The starting design was a 63-residue minibinder built from seven strands and their connecting loops, set against a rhodanese-like domain-containing protein from Bradyrhizobium sp. All structures and binding outcomes described here were computed, and none was measured in a laboratory.

Target sequence: RDPGRAPAGAAIGVGELAAAPASWTIVDLSRSPAYKTGHIPAAHFVLASRFATDLARLPGEGPIVLVSADGAEAAFALADARAATKRELRVLSGGTRAWTDAGHALDTERQSWISTPDDVYKRPYEGTDNATAAMQAYIDWELQLVAQLANDSVSNFHVV

Starting binder: MEVYLTPSNRLIILFDDGSFITTRLRSNSYQFAYFRDYRLIIRRGRVYVYRGDERPIIFEERQ

The predicted pose of the binder on its target:
Amino acid sequence: RDPGRAPAGAAIGVGELAAAPASWTIVDLSRSPAYKTGHIPAAHFVLASRFATDLARLPGEGPIVLVSADGAEAAFALADARAATKRELRVLSGGTRAWTDAGHALDTERQSWISTPDDVYKRPYEGTDNATAAMQAYIDWELQLVAQLANDSVSNFHVV
Amino acid sequence: MEVYLTPSNRLIILFDDGSFITTRLRSNSYQFAYFRDYRLIIRRGRVYVYRGDERPIIFEERQ
Repeated sequence: RDPGRAPAGAAIGVGELAAAPASWTIVDLSRSPAYKTGHIPAAHFVLASRFATDLARLPGEGPIVLVSADGAEAAFALADARAATKRELRVLSGGTRAWTDAGHALDTERQSWISTPDDVYKRPYEGTDNATAAMQAYIDWELQLVAQLANDSVSNFHVV
Repeated sequence: MEVYLTPSNRLIILFDDGSFITTRLRSNSYQFAYFRDYRLIIRRGRVYVYRGDERPIIFEERQ
């Protein structure tokens, strides 16, 4: 099973969404700079890692459509969303890309930040004049700790 | 590329050029992280690394 593709019964196409967009609560899981730049009108930004607390902050009681840039993140997150809400859930096939490819506009002005974004990596020392050196010092410290603990307590991963 | 998990639940992804990202695992649900042209799909025990349209590199935590 491909976790990056929603089951056919859980998918919704752009045509169906565009025909009645107000019938859905639209949840955008795309990278937060992309959501800020433009999103499907009325879409709410939610971090998938916070579904347990943040889906309840959505307005209304109607069905939810999960949207990501190309549909992959939304498909990965579908089971987590189902665990967090009883509302009907669908995944927009092809995501925001399919919406714009079909000629539909994005909202570039109005934003609904249900979750505070933390999905784009920002290092503790970003914004300093010496960010590269500070980053390397942090990595060296973390890697030294990992090396010291490698036999007892640190897990690593292998490519499958 | 190397992937590590510290005892404090901090995931470290080290790229071949010496750059890295780190994030704390919050739960067993999926987390998404973005760095440069990488899209990272993260769950406890498994990390999918996407770059453009390439097949993902899949990392699995050692048993």

The binder met the target in two main places. Strands 1 and 7 and the binder's tail made backbone hydrogen bonds with the target's C-terminal segment, S155 to V160, while binder residues V3, L11 and F59 gathered around target F157. Elsewhere, binder Y30, F32, I41, Y48 and Y50 lay against F76 on a target helix. Beside them, binder R39 formed salt bridges with target D70 and E73, and binder Y34 hydrogen-bonded to E73. Each trial made its swaps on the running best, which at first was this design.

Trial 1 combined S29P and E60I. For predicted binding, the pair was strongly detrimental. Binder S29 had rested against target D80, and binder E60 had paired its backbone with target H158. The variant could not be placed reliably, so its contacts were unknown. Proline restricts a loop's shape and isoleucine removes a charge here, but neither swap could be singled out.

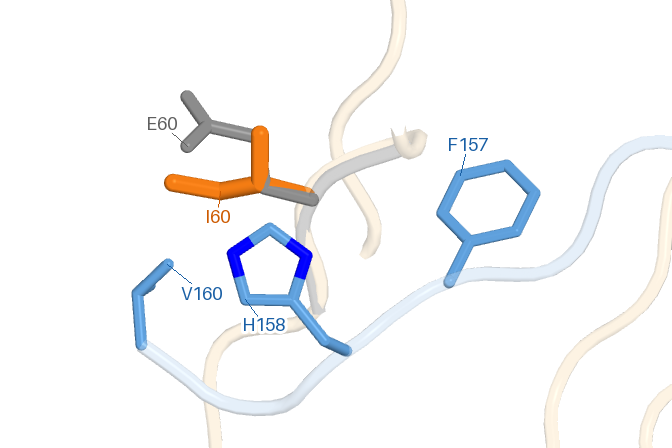
E60I overlaid on the earlier pose near target F157, H158 and V160, with the old side chain gray, the new one orange and target residues blue. Each close-up shows one of several predicted models, with close polar atoms joined by dashes; the description keeps to bonds found in a majority of the models.

Trial 2 made F20I, Q31Y and E61L. Relative to the running best, they gave a much poorer predicted binder, with no dependable pose. The original residues had touched target I139, S49, and S155 and F157, respectively. Leucine's side chain cannot reproduce the hydrogen bond from binder E61 to S155, which was one possible cost among several.

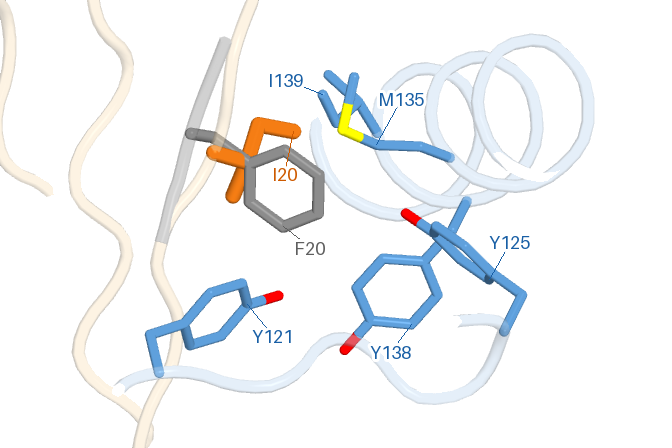
F20I overlaid on the earlier pose, near target Y121, Y138 and I139.

Trial 3 tried I12L, Y30F and F32D. The variant was predicted to bind far worse, and its placement was uncertain. Binder I12 had only grazed the target, and Y30F kept an aromatic ring. Binder F32, however, had sat against target A48, E73 and F76. Aspartate there would trade a broad nonpolar surface for a negative charge beside E73, making it the likeliest cause.

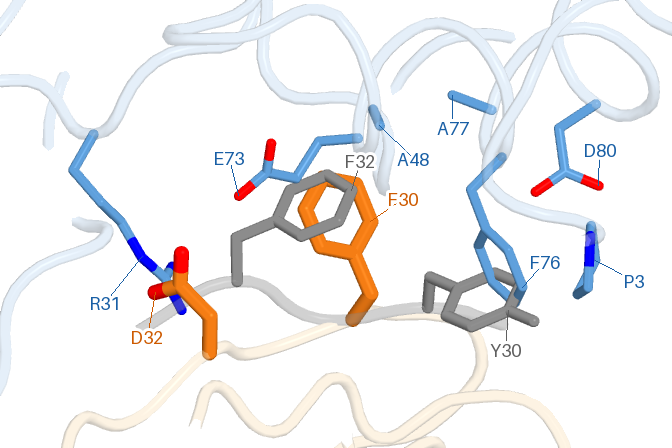
F32D and Y30F with target A48, E73, F76 and D80.

Trial 4 introduced I12V, I21K and Y34R. Their computed effect on binding was very harmful, and no clear pose emerged. Binder I21 had no consistent partner, whereas binder Y34 had lain against target R31 while bonding to E73. Arginine might have been repelled by R31, though the other swaps could also have disturbed the binder's strands.

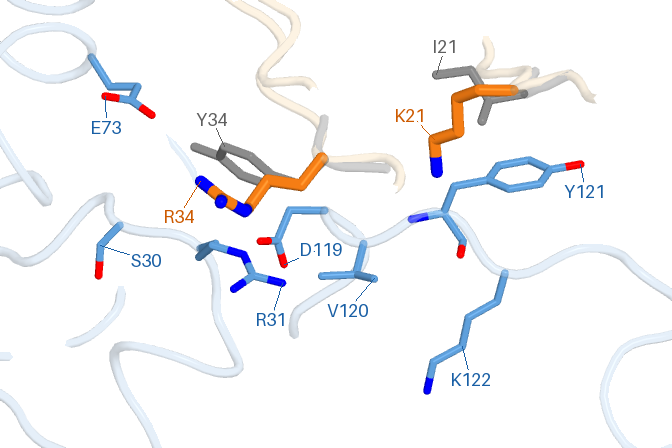
Y34R and I21K overlaid on the earlier pose, near target R31, E73 and Y121.

Trial 5 paired F20W with R39P. The modelled binder was much poorer than the running best and lacked a reliable pose. Proline could not keep binder R39's salt bridges to target D70 and E73, and it tends to disrupt strands. Tryptophan may also have been too bulky beside target I139.

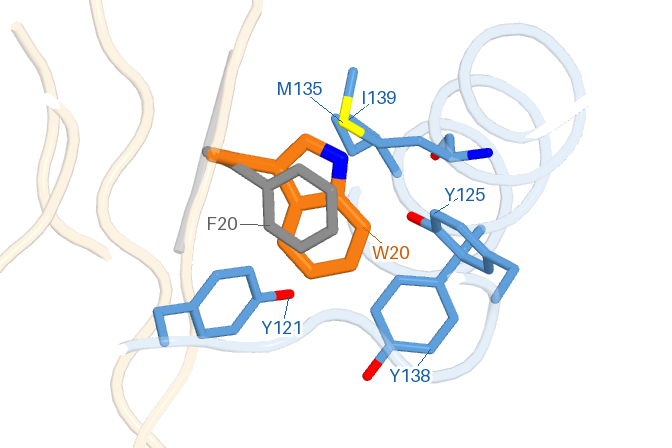
F20W overlaid on the earlier pose, near target M135, Y138 and I139.

Trial 6 made T23V and R62Q. This variant was predicted to bind better and became the running best. Binder position 23 had no persistent target contact before or after. Binder Q62 kept the backbone bond to target N156, lost a second hydrogen bond to it, and leaned on H158 instead of F157. These contacts did not explain the gain, although valine's preference for strands may have helped.

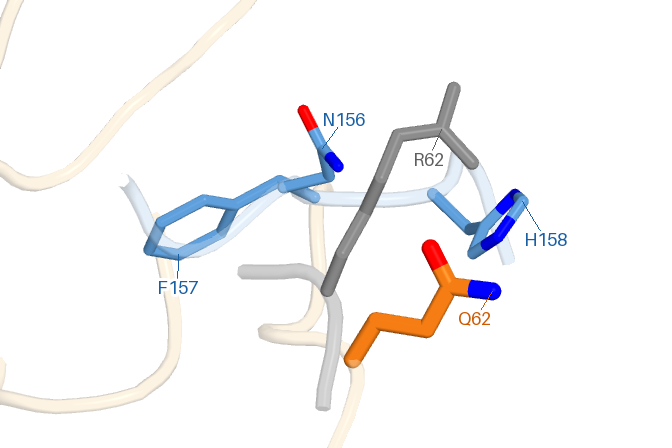
R62Q beside target N156, F157 and H158.

Trial 7 combined P7R, F59H and Q62R. For predicted binding, the set was beneficial, and all three were carried forward. Binder R7 kept proline's contact with target S153 and added a salt bridge to D152, a plausible source of the gain. Binder H59 still met target F157 and V159, and the restored R62 made the same contacts as glutamine. Binder F35 also picked up target K122.

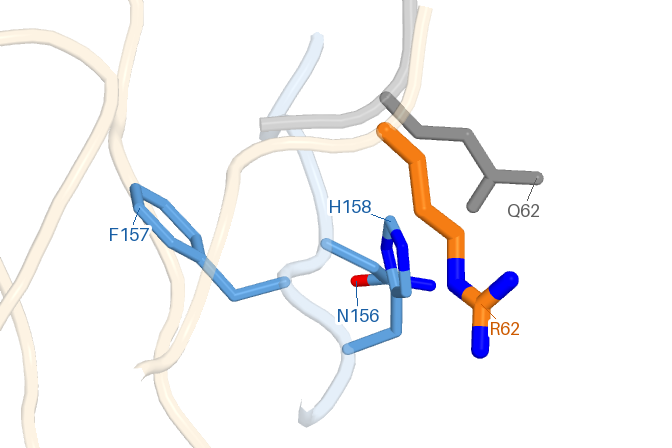
Q62R beside target N156, F157 and H158.

Trial 8 tried A33Y and Y34E. Against the running best, they made a far poorer predicted binder, whose position was unresolved. By now binder A33 touched target Y121, and binder Y34 made backbone bonds with target D119 and Y121. Glutamate would remove the ring and put an acid near target E73 and D119, while tyrosine at 33 might crowd Y121.

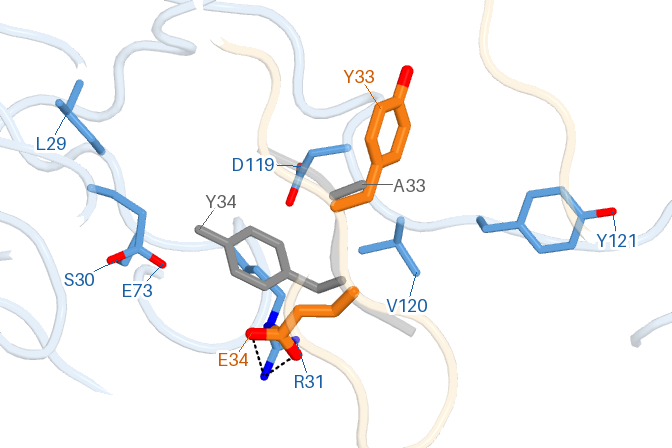
Y34E and A33Y with target R31, E73, D119 and Y121.

Trial 9 introduced L5I, Y34K and F35W. The variant was expected to bind far worse, and it had no trustworthy pose. Binder L5 had contacted target S155 and F157, and binder F35 had lain along target Y121 to R123. Charges of both signs at binder position 34 had now accompanied large losses. That suggested a need for tyrosine's ring or hydroxyl, although Y34 had not been changed alone.

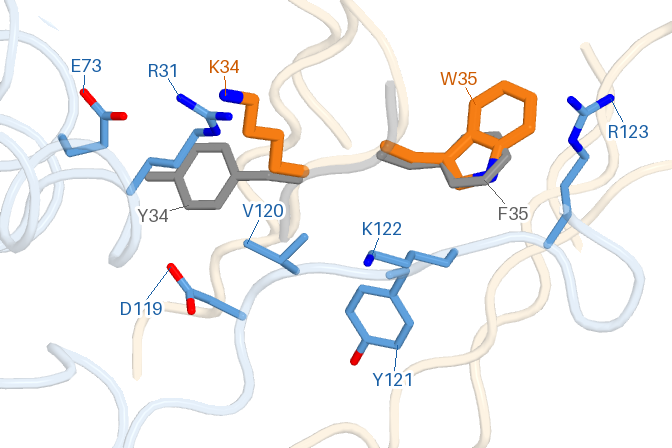
Y34K and F35W overlaid on the earlier pose, near target R31, E73, Y121 and R123.

Trial 10 made R10F, R26H and D53N. Together they were strongly detrimental to computed binding. Binder position 10 made no lasting contact either way. R26H lost a salt bridge to target D118 and a hydrogen bond to S49, and D53N lost a salt bridge to target R97. Binder V23 and A33 also let go of target Y121, as did binder F35 of K122. Removing a positive charge from beside target R50 apparently did not compensate.

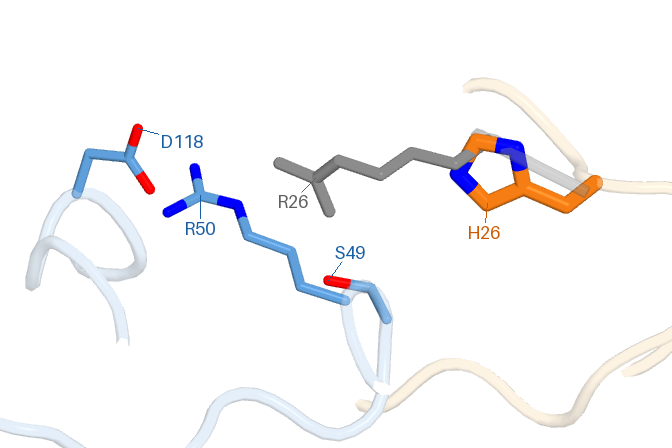
R26H with target S49, R50 and D118.

Trial 11 paired I21V with Q31W. The predicted binder was much poorer than the running best and could not be positioned with confidence. Binder I21 had by then settled against target Y121, which the shorter valine might not reach. Binder Q31 had touched target S49, and since Q31Y had also appeared in a large loss, that spot may lack room for an aromatic ring.

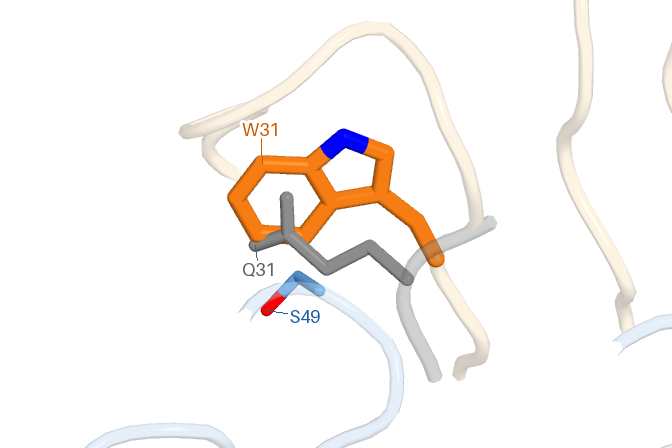
Q31W beside target S49.

Trial 12 combined F32L and E60I. The variant was modelled as binding far worse, without a settled pose. Leucine is nonpolar but might not fill the space that binder F32 occupied against target A48, E73, F76 and A77. However, E60I, beside target H158 and V160, had also been part of trial 1 and could account for both losses.

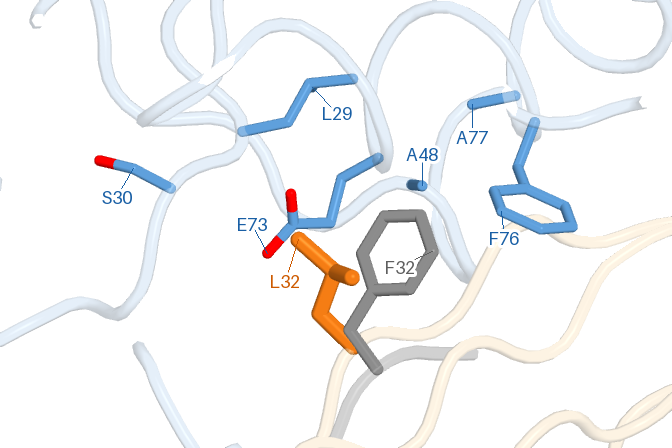
F32L overlaid on the earlier pose, near target A48, E73, F76 and A77.

Trial 13 tried R39E and R62H. The predicted effect on binding was severely detrimental, leaving no reliable pose. Reversing the charge at binder position 39 would replace attraction to target D70 and E73 with repulsion. That seemed the likelier cause, since binder position 62 had already accepted glutamine while keeping its backbone bond to target N156.

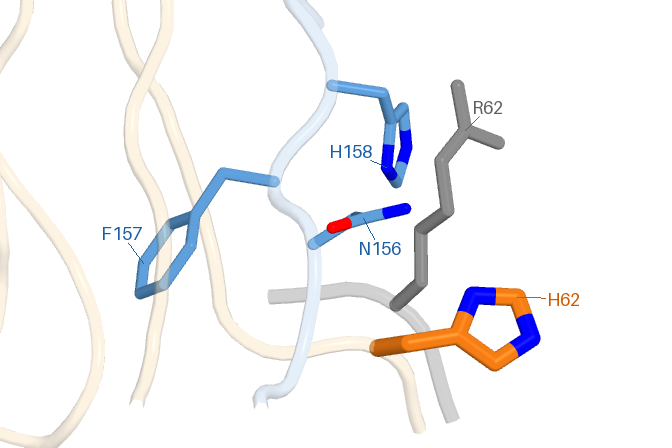
R62H overlaid on the earlier pose, beside target N156, F157 and H158.

Trial 14 made F20I and H59Y. They gave a predicted binder about equivalent to the running best and were not kept. Binder F20 had touched target E142, while I20 also reached W141 and L145 and made a backbone hydrogen bond to Y138. Binder Y59 retained target F157 and V159. This tolerance pointed toward Q31Y or E61L as the trouble in trial 2, though the surrounding design had since changed.

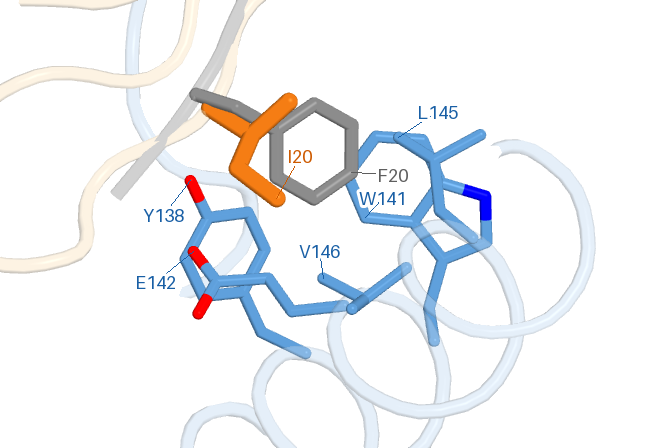
F20I with target Y138, W141, E142 and L145.

Trial 15 introduced L5A and R36G. The variant was predicted to bind better and became the running best. Binder A5 kept its contacts with target S155 and F157 and added a backbone bond to V154, perhaps because a smaller side chain let the strands approach. Nearby, binder R7 gained a hydrogen bond to the backbone of target N151, while binder T6 lost touch with V154. R36G removed a positive charge close to target R123, presumably easing repulsion. Either swap could have supplied the gain.

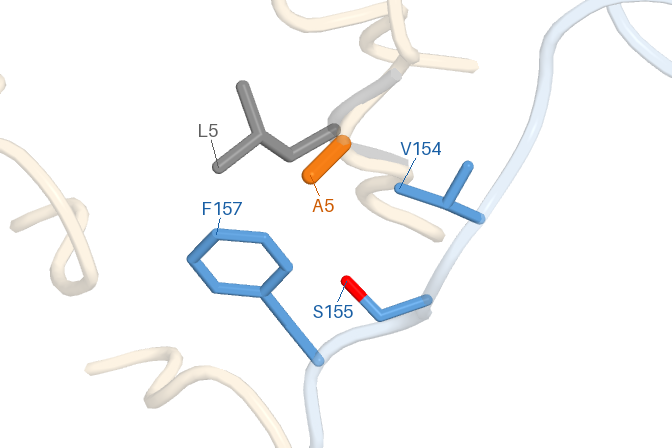
L5A with target V154, S155 and F157.

Trial 16 paired D17Q with R62D. As far as predicted binding went, they were about neutral, and the running best stood. D17Q gave up a salt bridge to target R123, and binder R7 lost its bond to target N151. Binder D62 kept the backbone pairing with target N156, while its other hydrogen bond moved from N156 to H158. These changes may have been minor or may have offset one another.

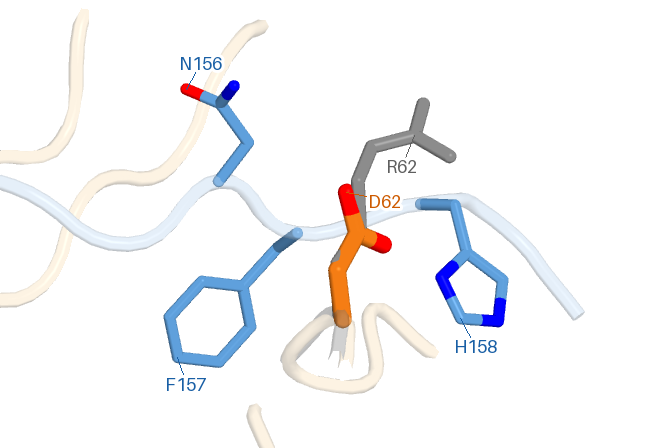
R62D beside target N156, F157 and H158.

The best design overall came from trial 15. It carried L5A, P7R, T23V, R36G and F59H, had a confidently modelled interface, and was predicted to bind far better than the starting design.

Final binder: MEVYATRSNRLIILFDDGSFITVRLRSNSYQFAYFGDYRLIIRRGRVYVYRGDERPIIHEERQ

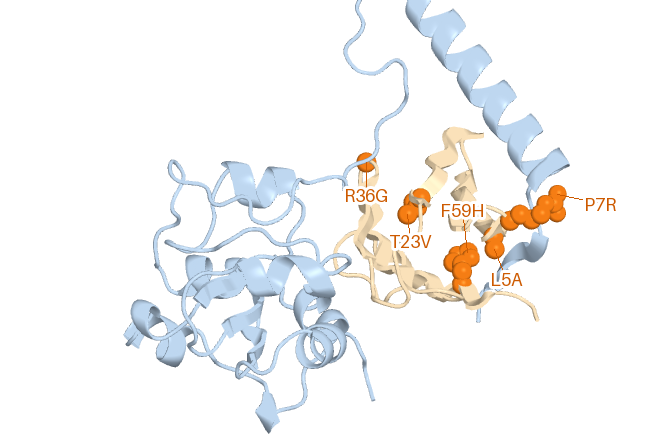
The whole final complex, with the target pale blue, the binder pale orange and side chains that differ from the start as orange spheres.

The predictions favored a binder that paired its backbone with the target's C-terminal segment through positions 3, 5, 58, 60 and 62, with nonpolar V3 and L11 against target F157. Side chains had some freedom here: binder position 59 accommodated phenylalanine, histidine or tyrosine, and 62 accommodated arginine, glutamine or aspartate. Gains accompanied a small residue at 5, an arginine at 7 facing target D152, valine at 23, and the removal of a positive charge at 36 near target R123.

On the other main patch, the predictions favored keeping the binder's rings around target F76, phenylalanine at 32, and tyrosine at 34 against target R31, E73 and D119. They also favored matched charges, with binder R39 facing target D70 and E73, R26 facing D118, and D53 facing R97. They argued against charged residues at binder positions 32 and 34, bulky rings at 31, proline at 29, proline or glutamate at 39, and isoleucine at 60. Because every trial changed several residues, each of these single-position preferences remained an inference.